Q: The target is the polymerase beta domain protein region protein from the unclassified Parcubacteria group.

Target sequence: MEGNMTIAQQLSLDRKMHEAIVIFKRLLRGALHGNLVEIKLFGSRAKGAARADSDFDFLILVKRVTPAVKDQVIDISTRILLDYSLDFTTIIHSEKEYREARKLPTVFSQLVERHSIII

Starting minibinder: SPEGPRALRRNVQRLAPLVAAADPESQELLAKIARFVQRNPEITPEEIDSFYDRLEAIIRANQ

In silico complex, binder last:
Amino acid sequence: MEGNMTIAQQLSLDRKMHEAIVIFKRLLRGALHGNLVEIKLFGSRAKGAARADSDFDFLILVKRVTPAVKDQVIDISTRILLDYSLDFTTIIHSEKEYREARKLPTVFSQLVERHSIII
Amino acid sequence: SPEGPRALRRNVQRLAPLVAAADPESQELLAKIARFVQRNPEITPEEIDSFYDRLEAIIRANQ
């Protein structure tokens, strides 16, 4: 409970949205185990420009991207959609690809680095 | 042709009368499911049917 208060305060999330993010993180940790490196919220929610009906955009960094990882992320996102009516949009990258992309800054990598929040 | 879009259309057509009479939250969830399915081509027809079966159960429980 206490570990999520900072994110909720920073993003001004209602209770449902905060609970959904907590559960999303927990399910990802359980499904991906040691393959999960980091989860970043980015996009309008991370920039403080979100409308009440804006989607949540997540970057999920893993050690290896496999079809099983993609299936698990889709399954978890589906669960959030059905249980909370929240559309969690996800992008999956290997940590190695993401760090290499940062060496040659693109608009995307700079937006994520500047305006993302680790959850 | 991909079976996903076919399953999506089948379920939307099947539920349209029920959703038309449903509350705004259920109508919005119908639209969100459709966008989610269209964005994720890996989702199987069976999974699509399951999503819409759950929506149907929610609507009927609220009637």
């Amino acid at each position: 409970m206490e570990g999520n208060m900072t994110i909720a305060q920073q993003l001004s999330l209602d209770r449902k949205m905060h609970e959904a993010i907590v559960i999303f993180k927990r399910l990802l940790r359980g499904a991906l185990h040691g393959n999960l490196v980091e989860i970043k919220l980015f996009g309008s929610r991370a920039k403080g420009a979100a409308r009440a009906d804006s989607d949540f955009d997540f970057l999920i960094l893993v050690k290896r991207v496999t079809p099983a990882v993609k299936d698990q992320v889709i399954d978890i996102s589906t669960r959030i959609l059905l249980d909370y009516s929240l559309d969690f949009t996800t992008i999956i990258h290997s940590e190695k690809e993401y760090r290499e992309a940062r060496k040659l800054p693109t608009v995307f990598s700079q937006l994520v680095e500047r305006h993302s929040i680790i959850i | 042709s991909p079976e996903g879009p076919r399953a999506l259309r089948r379920n939307v057509q099947r539920l349209a009368p029920l959703v038309a009479a449903a509350d705004p939250e259920s109508q919005e969830l119908l639209a969100k499911i459709a966008r989610f399915v269209q964005r994720n081509p890996e989702i199987t027809p069976e999974e699509i049917d399951s999503f819409y079966d759950r929506l149907e159960a929610i609507i009927r429980a609220n009637q």

A: Every structure and outcome here is a computed prediction, and none is measured.

Q: The binder's Glu42 sits in a loop, against the target's Ile74. If E42L were made, would binding suffer?

A: Yes, predicted binding would suffer, and the variant has no reliable placement on the target. Leucine might seem a natural partner for isoleucine, but this position may be exposed enough to prefer a polar tip.

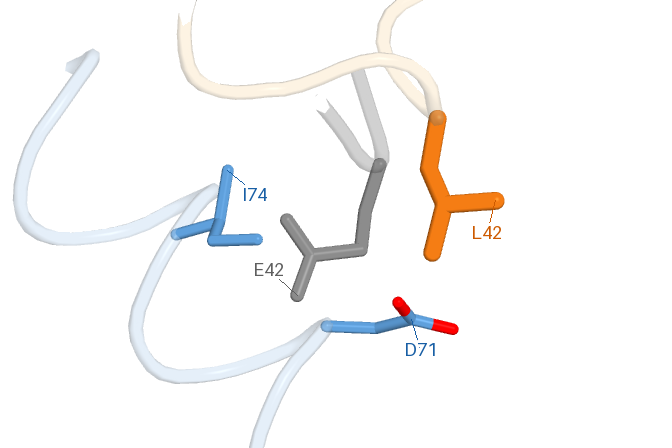
E42L is shown with target Asp71 and Ile74, the old side chain in gray, the new one in orange and target residues in blue. Throughout, dashed lines are the polar contacts of just the one model drawn; the discussion ignores those that don't recur across predictions.

Q: Arg39, in the binder's second helix, forms a salt bridge with the target's Asp87. Were the binder to carry R39N, how would it fare?

A: Likely far worse than the starting design, with no dependable binding mode predicted. Asparagine is short and neutral, so losing the charge pairing is the probable cause.

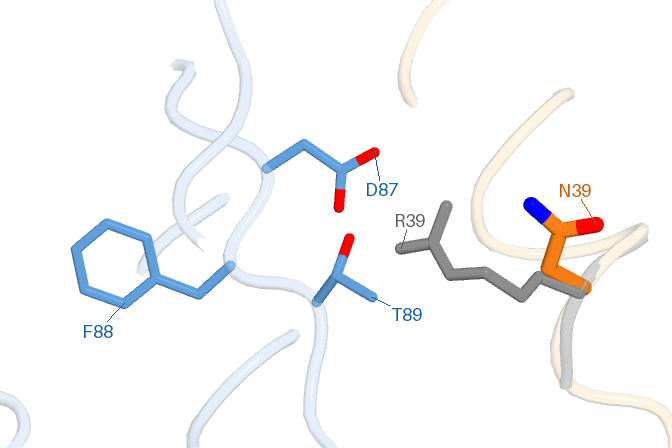
R39N is overlaid on the earlier design's pose, with target Asp87, Phe88 and Thr89.

Q: Leu29, in the same helix, rests on the target's Leu81. How does L29N alter the interaction?

A: The predicted interaction is diminished, and the binder's position becomes uncertain. A polar amide is presumably a poor replacement where two leucines meet.

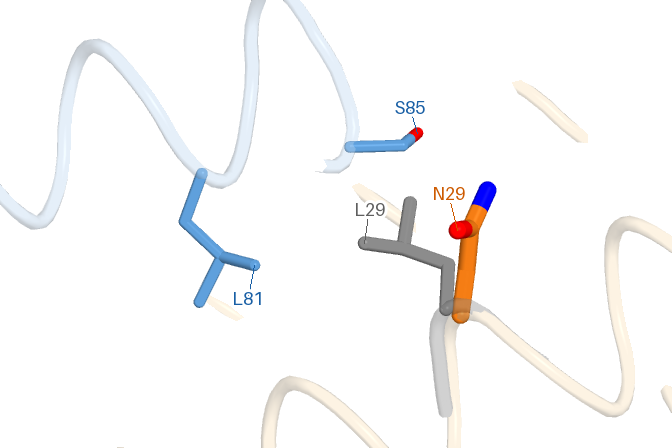
L29N is overlaid on the earlier design's pose, with target Leu81 and Ser85.

Q: E42P replaces the loop glutamate that touches the target's Ile74. True or false: this variant binds less tightly than the starting design.

A: True, it is predicted to bind less tightly, and no clear bound arrangement emerges. Proline may constrain the loop, though it also shares with leucine the loss of glutamate's charge, which could account for both results.

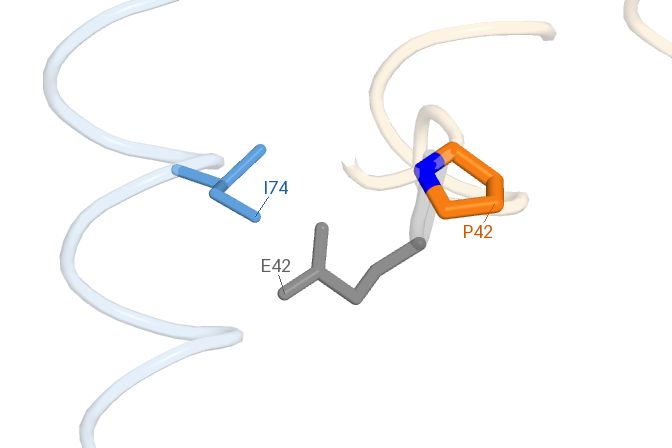
E42P is overlaid on the earlier design's pose, with target Ile74.

Q: The binder's neighboring loop residue, Ile43, also contacts the target's Ile74. Should I43M be considered a gain-of-binding variant?

A: Yes, the predicted gain is large, making it the best design so far. Met43 still meets Ile74, while the target's Leu82 gains a contact with binder Phe51 and loses one with binder Ile33. Flexible, unbranched methionine may let the helices settle more comfortably on this hydrophobic surface.

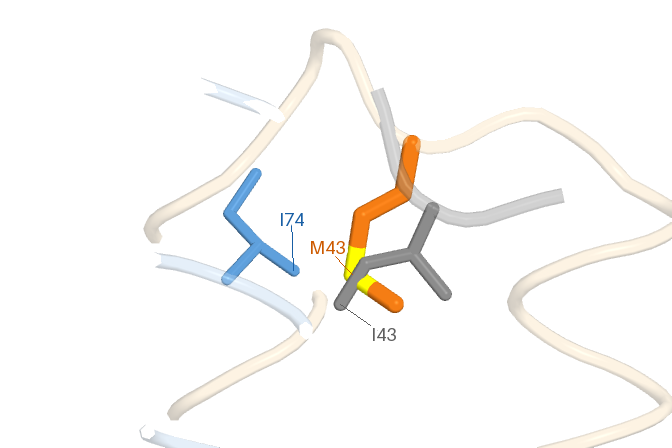
I43M is shown with target Ile74.

Q: With Met43 carried forward, R39Q replaces the arginine paired with the target's Asp87. Does this variant bind less or more avidly than the best design so far?

A: Far less avidly, according to the prediction, which cannot place the binder with confidence. Glutamine reaches farther than asparagine but is equally neutral, suggesting that hydrogen bonding alone cannot stand in for the charge.

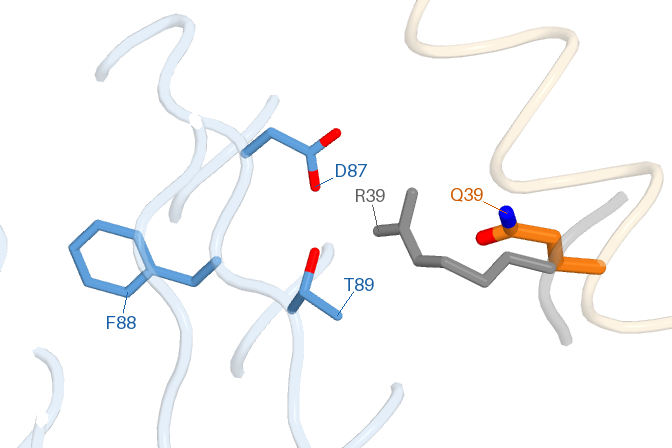
R39Q is shown with target Asp87, Phe88 and Thr89.

Q: Ile33, in the binder's second helix, now lies against the target's Leu81. If I33V were made, would binding suffer?

A: No, predicted binding would actually improve, and this becomes the best design so far. Val33 touches the same Leu81, so the contacts do not explain the gain. A slightly smaller hydrophobic side chain may simply fit more easily.

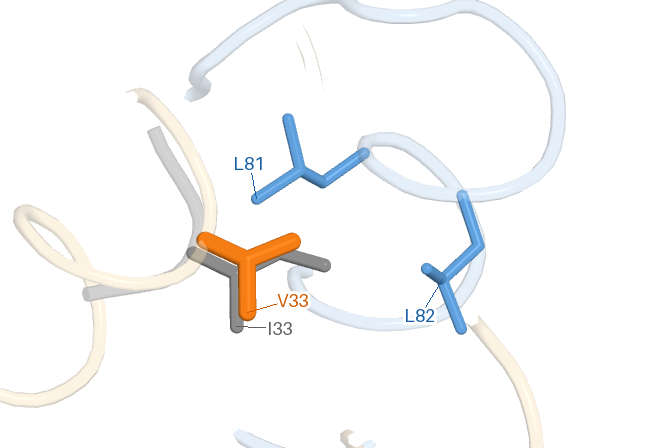
I33V is shown with target Leu81 and Leu82.

Q: In the binder with Met43 and Val33, Glu42 still touches the target's Ile74. Were this design to carry E42L, how would it fare?

A: Likely worse than the best design so far. The modelled Leu42 makes no consistent contact with the target, so the substitution appears to give up glutamate's contact and gain nothing from the added hydrophobicity.

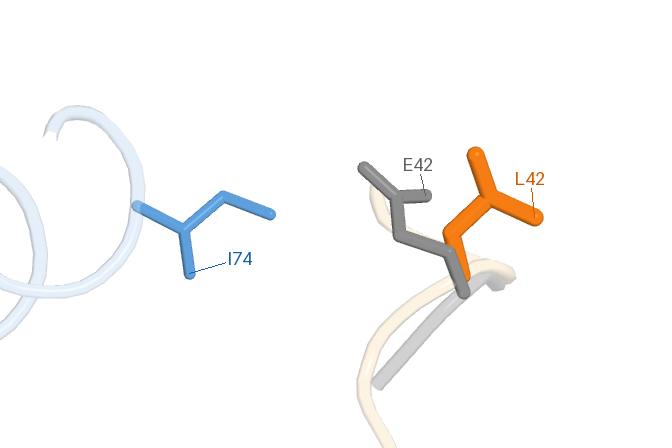
E42L is shown with target Ile74.

Q: Asp23 lies in a binder loop and has no regular partner on the target. How does D23P alter the interaction?

A: The computed interaction is greatly diminished, leaving no trustworthy docked position. Interface contacts do not account for this. Aspartate just ahead of a helix often caps it, so proline may disturb the start of the second helix.

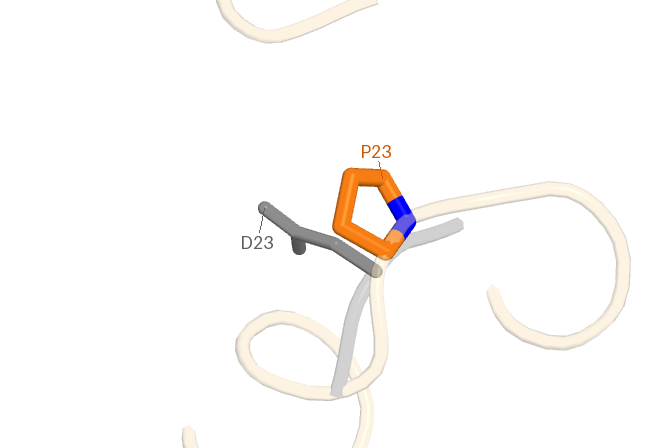
D23P is overlaid on the earlier design's pose, with no target residue close enough to draw.

Q: L55N changes a leucine in the binder's third helix that leans on the target's Leu82. True or false: the variant binds less tightly than the best design so far.

A: True, it is predicted to bind far less tightly, and its contacts cannot be assigned reliably. Asparagine probably disrupts the hydrophobic cluster around Leu82 and may also destabilize the helix.

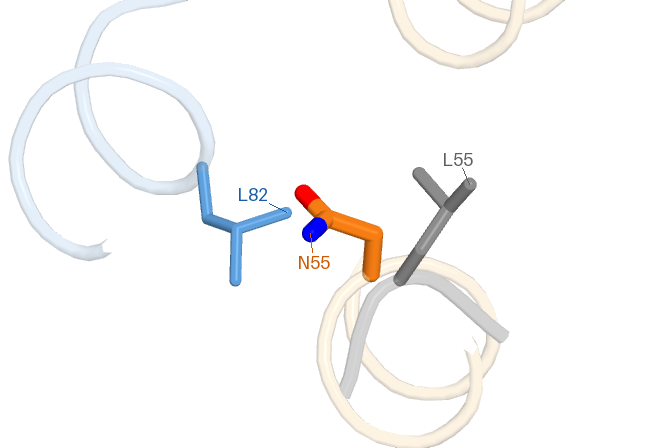
L55N is overlaid on the earlier design's pose, with target Leu82.

Q: The binder's Leu29 now touches both Leu81 and Ser85 of the target. Should L29S be considered a gain-of-binding variant?

A: No, it shows a large predicted loss, with no settled placement on the target. Serine, like asparagine, is polar and smaller than leucine, so both results suggest that covering Leu81 takes hydrophobic bulk.

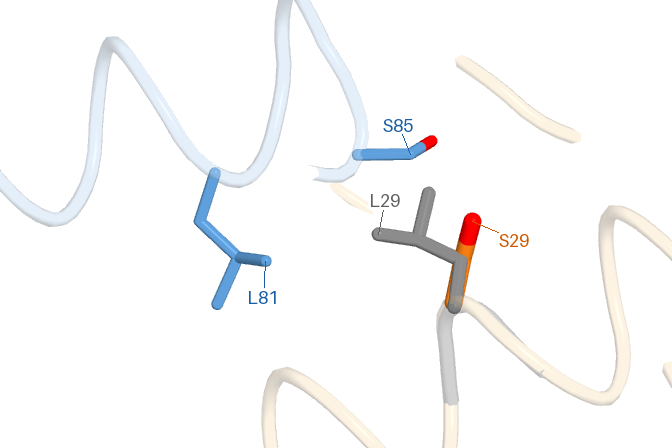
L29S is overlaid on the earlier design's pose, with target Leu81 and Ser85.

Q: Arg54, in the binder's third helix, lies against the target's Leu82. Does the R54L variant bind less or more avidly than the best design so far?

A: It is expected to bind far less avidly, and the bound geometry is unresolved. The Leu82 contact alone does not explain this, since leucine could plausibly make it too. Arginine pairs with the target's Asp83 in the starting design, so its charge or reach may still matter.

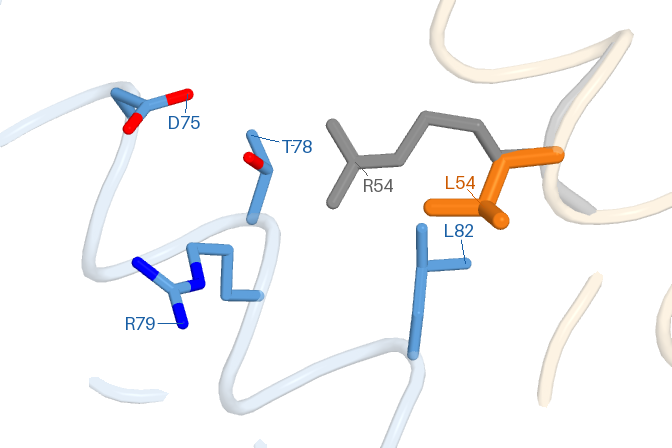
R54L is overlaid on the earlier design's pose, with target Asp75, Thr78, Arg79 and Leu82.

Q: Val12, in the binder's first helix, makes no lasting contact with the target. How does V12I alter the interaction?

A: It leaves the predicted interaction essentially unaltered and is not carried forward. Ile12 also stays off the interface, and the binder's Arg54 comes near the target's similarly charged Arg79 at no evident cost. The fold probably accommodates such a conservative change.

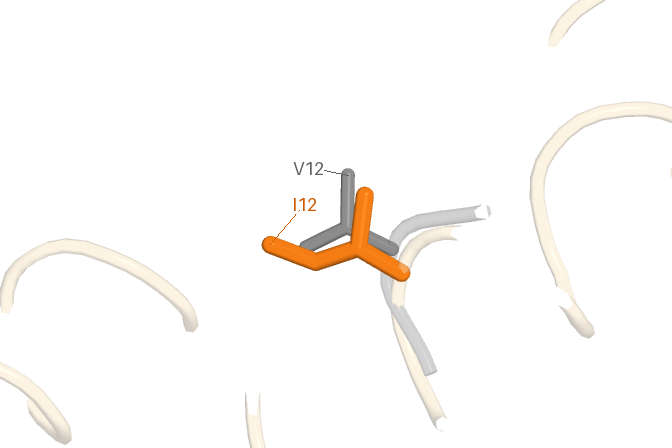
V12I is shown, with no target residue close enough to draw.

Q: The binder's loop residue Asn40 only grazes the target's Ile74. True or false: the N40F variant binds less tightly than the best design so far.

A: True, far less tightly in the prediction, which yields no convincing complex. Losing so slight a contact hardly explains that. The ring may crowd its surroundings, or the loop may depend on asparagine to turn out of the helix.

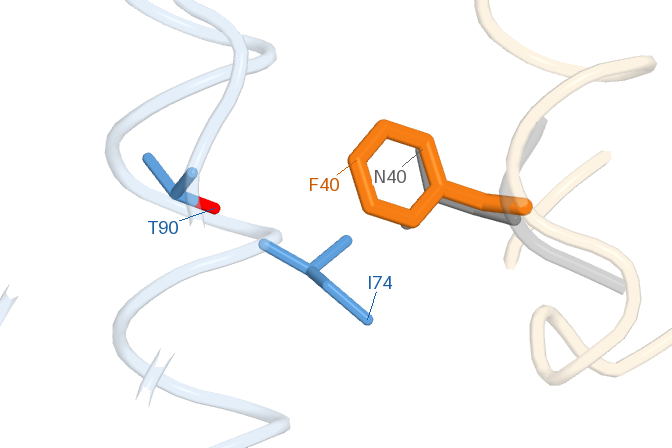
N40F is shown with target Ile74 and Thr90.

Q: R39Y puts tyrosine where the binder's arginine bridges to the target's Asp87. Should it be considered a gain-of-binding variant?

A: No, predicted binding falls sharply, and where the binder sits is unclear. Tyrosine offers size and a hydroxyl group but, like asparagine and glutamine, lacks the positive charge this site seems to need.

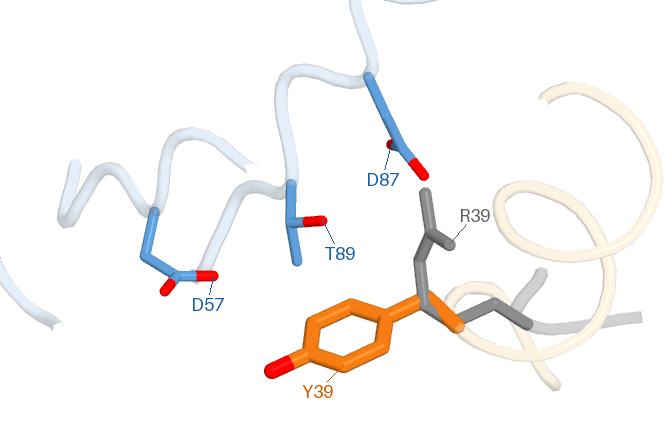
R39Y is shown with target Asp57, Asp87 and Thr89.

Q: R39K replaces that same partner of the target's Asp87 with lysine. Does this variant bind less or more avidly than the best design so far?

A: About equally avidly, as predicted, so Arg39 stays. Lys39 forms salt bridges with the target's Asp55 and Asp87 and a hydrogen bond to its Thr89, while binder Lys32 gains a hydrogen bond to target Ser85. The added contacts bring no clear benefit, which suggests that keeping the positive charge is what counts.

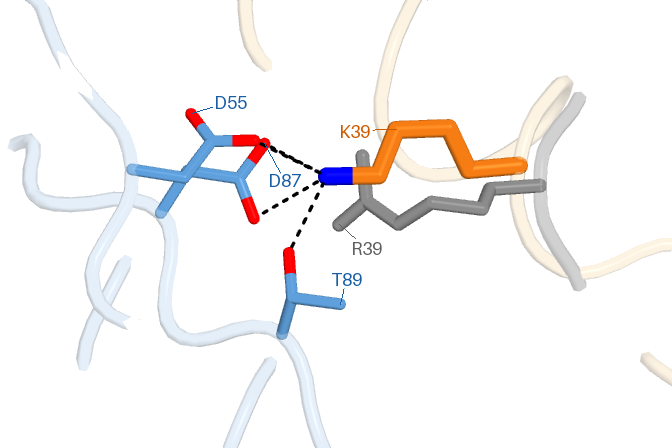
R39K is shown with target Asp55, Asp87 and Thr89.

Q: Which design ranks best overall?

A: It is I43M+I33V, which has a confidently modelled interface and is predicted to bind far better than the starting design.

Its sequence: SPEGPRALRRNVQRLAPLVAAADPESQELLAKVARFVQRNPEMTPEEIDSFYDRLEAIIRANQ

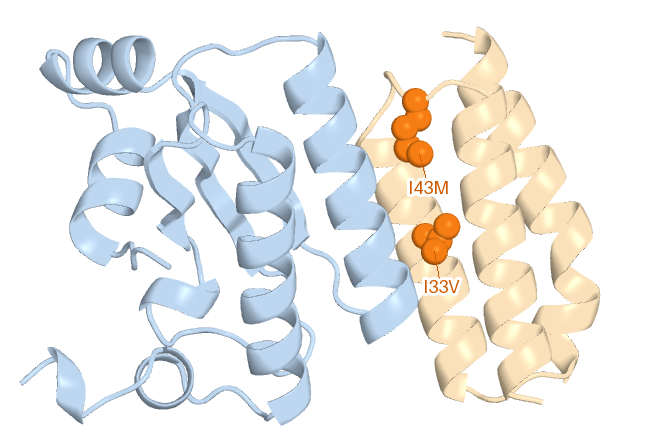
The whole final complex is shown with the target in pale blue, the binder in pale orange and the side chains changed by I43M+I33V as orange spheres.

Q: What does this target want from a binder?

A: The predictions favor hydrophobic cover along the target helix bearing Ile74, Thr78, Leu81 and Leu82. On the binder, flexible Met43 meets Ile74, while Leu29 and the compact Val33 meet Leu81. Binder Phe36 spans the stretch from Ile74 to Leu81, and binder Phe51, Arg54, Leu55 and Ile58 gather around Leu82. The roles of the two phenylalanines and Ile58 rest on modelled contacts alone, since no variant changes them.

Beside that patch, the predictions favor a positive charge at binder position 39, either arginine or lysine, facing the target's Asp87. They disfavor neutral residues there, small polar residues at binder positions 29 and 55, and proline at loop positions 23 and 42. They also argue against adding hydrophobicity simply because a hydrophobic target residue is near: the binder's Glu42 and Arg54 are both preferred to leucine, and its Asn40 to phenylalanine.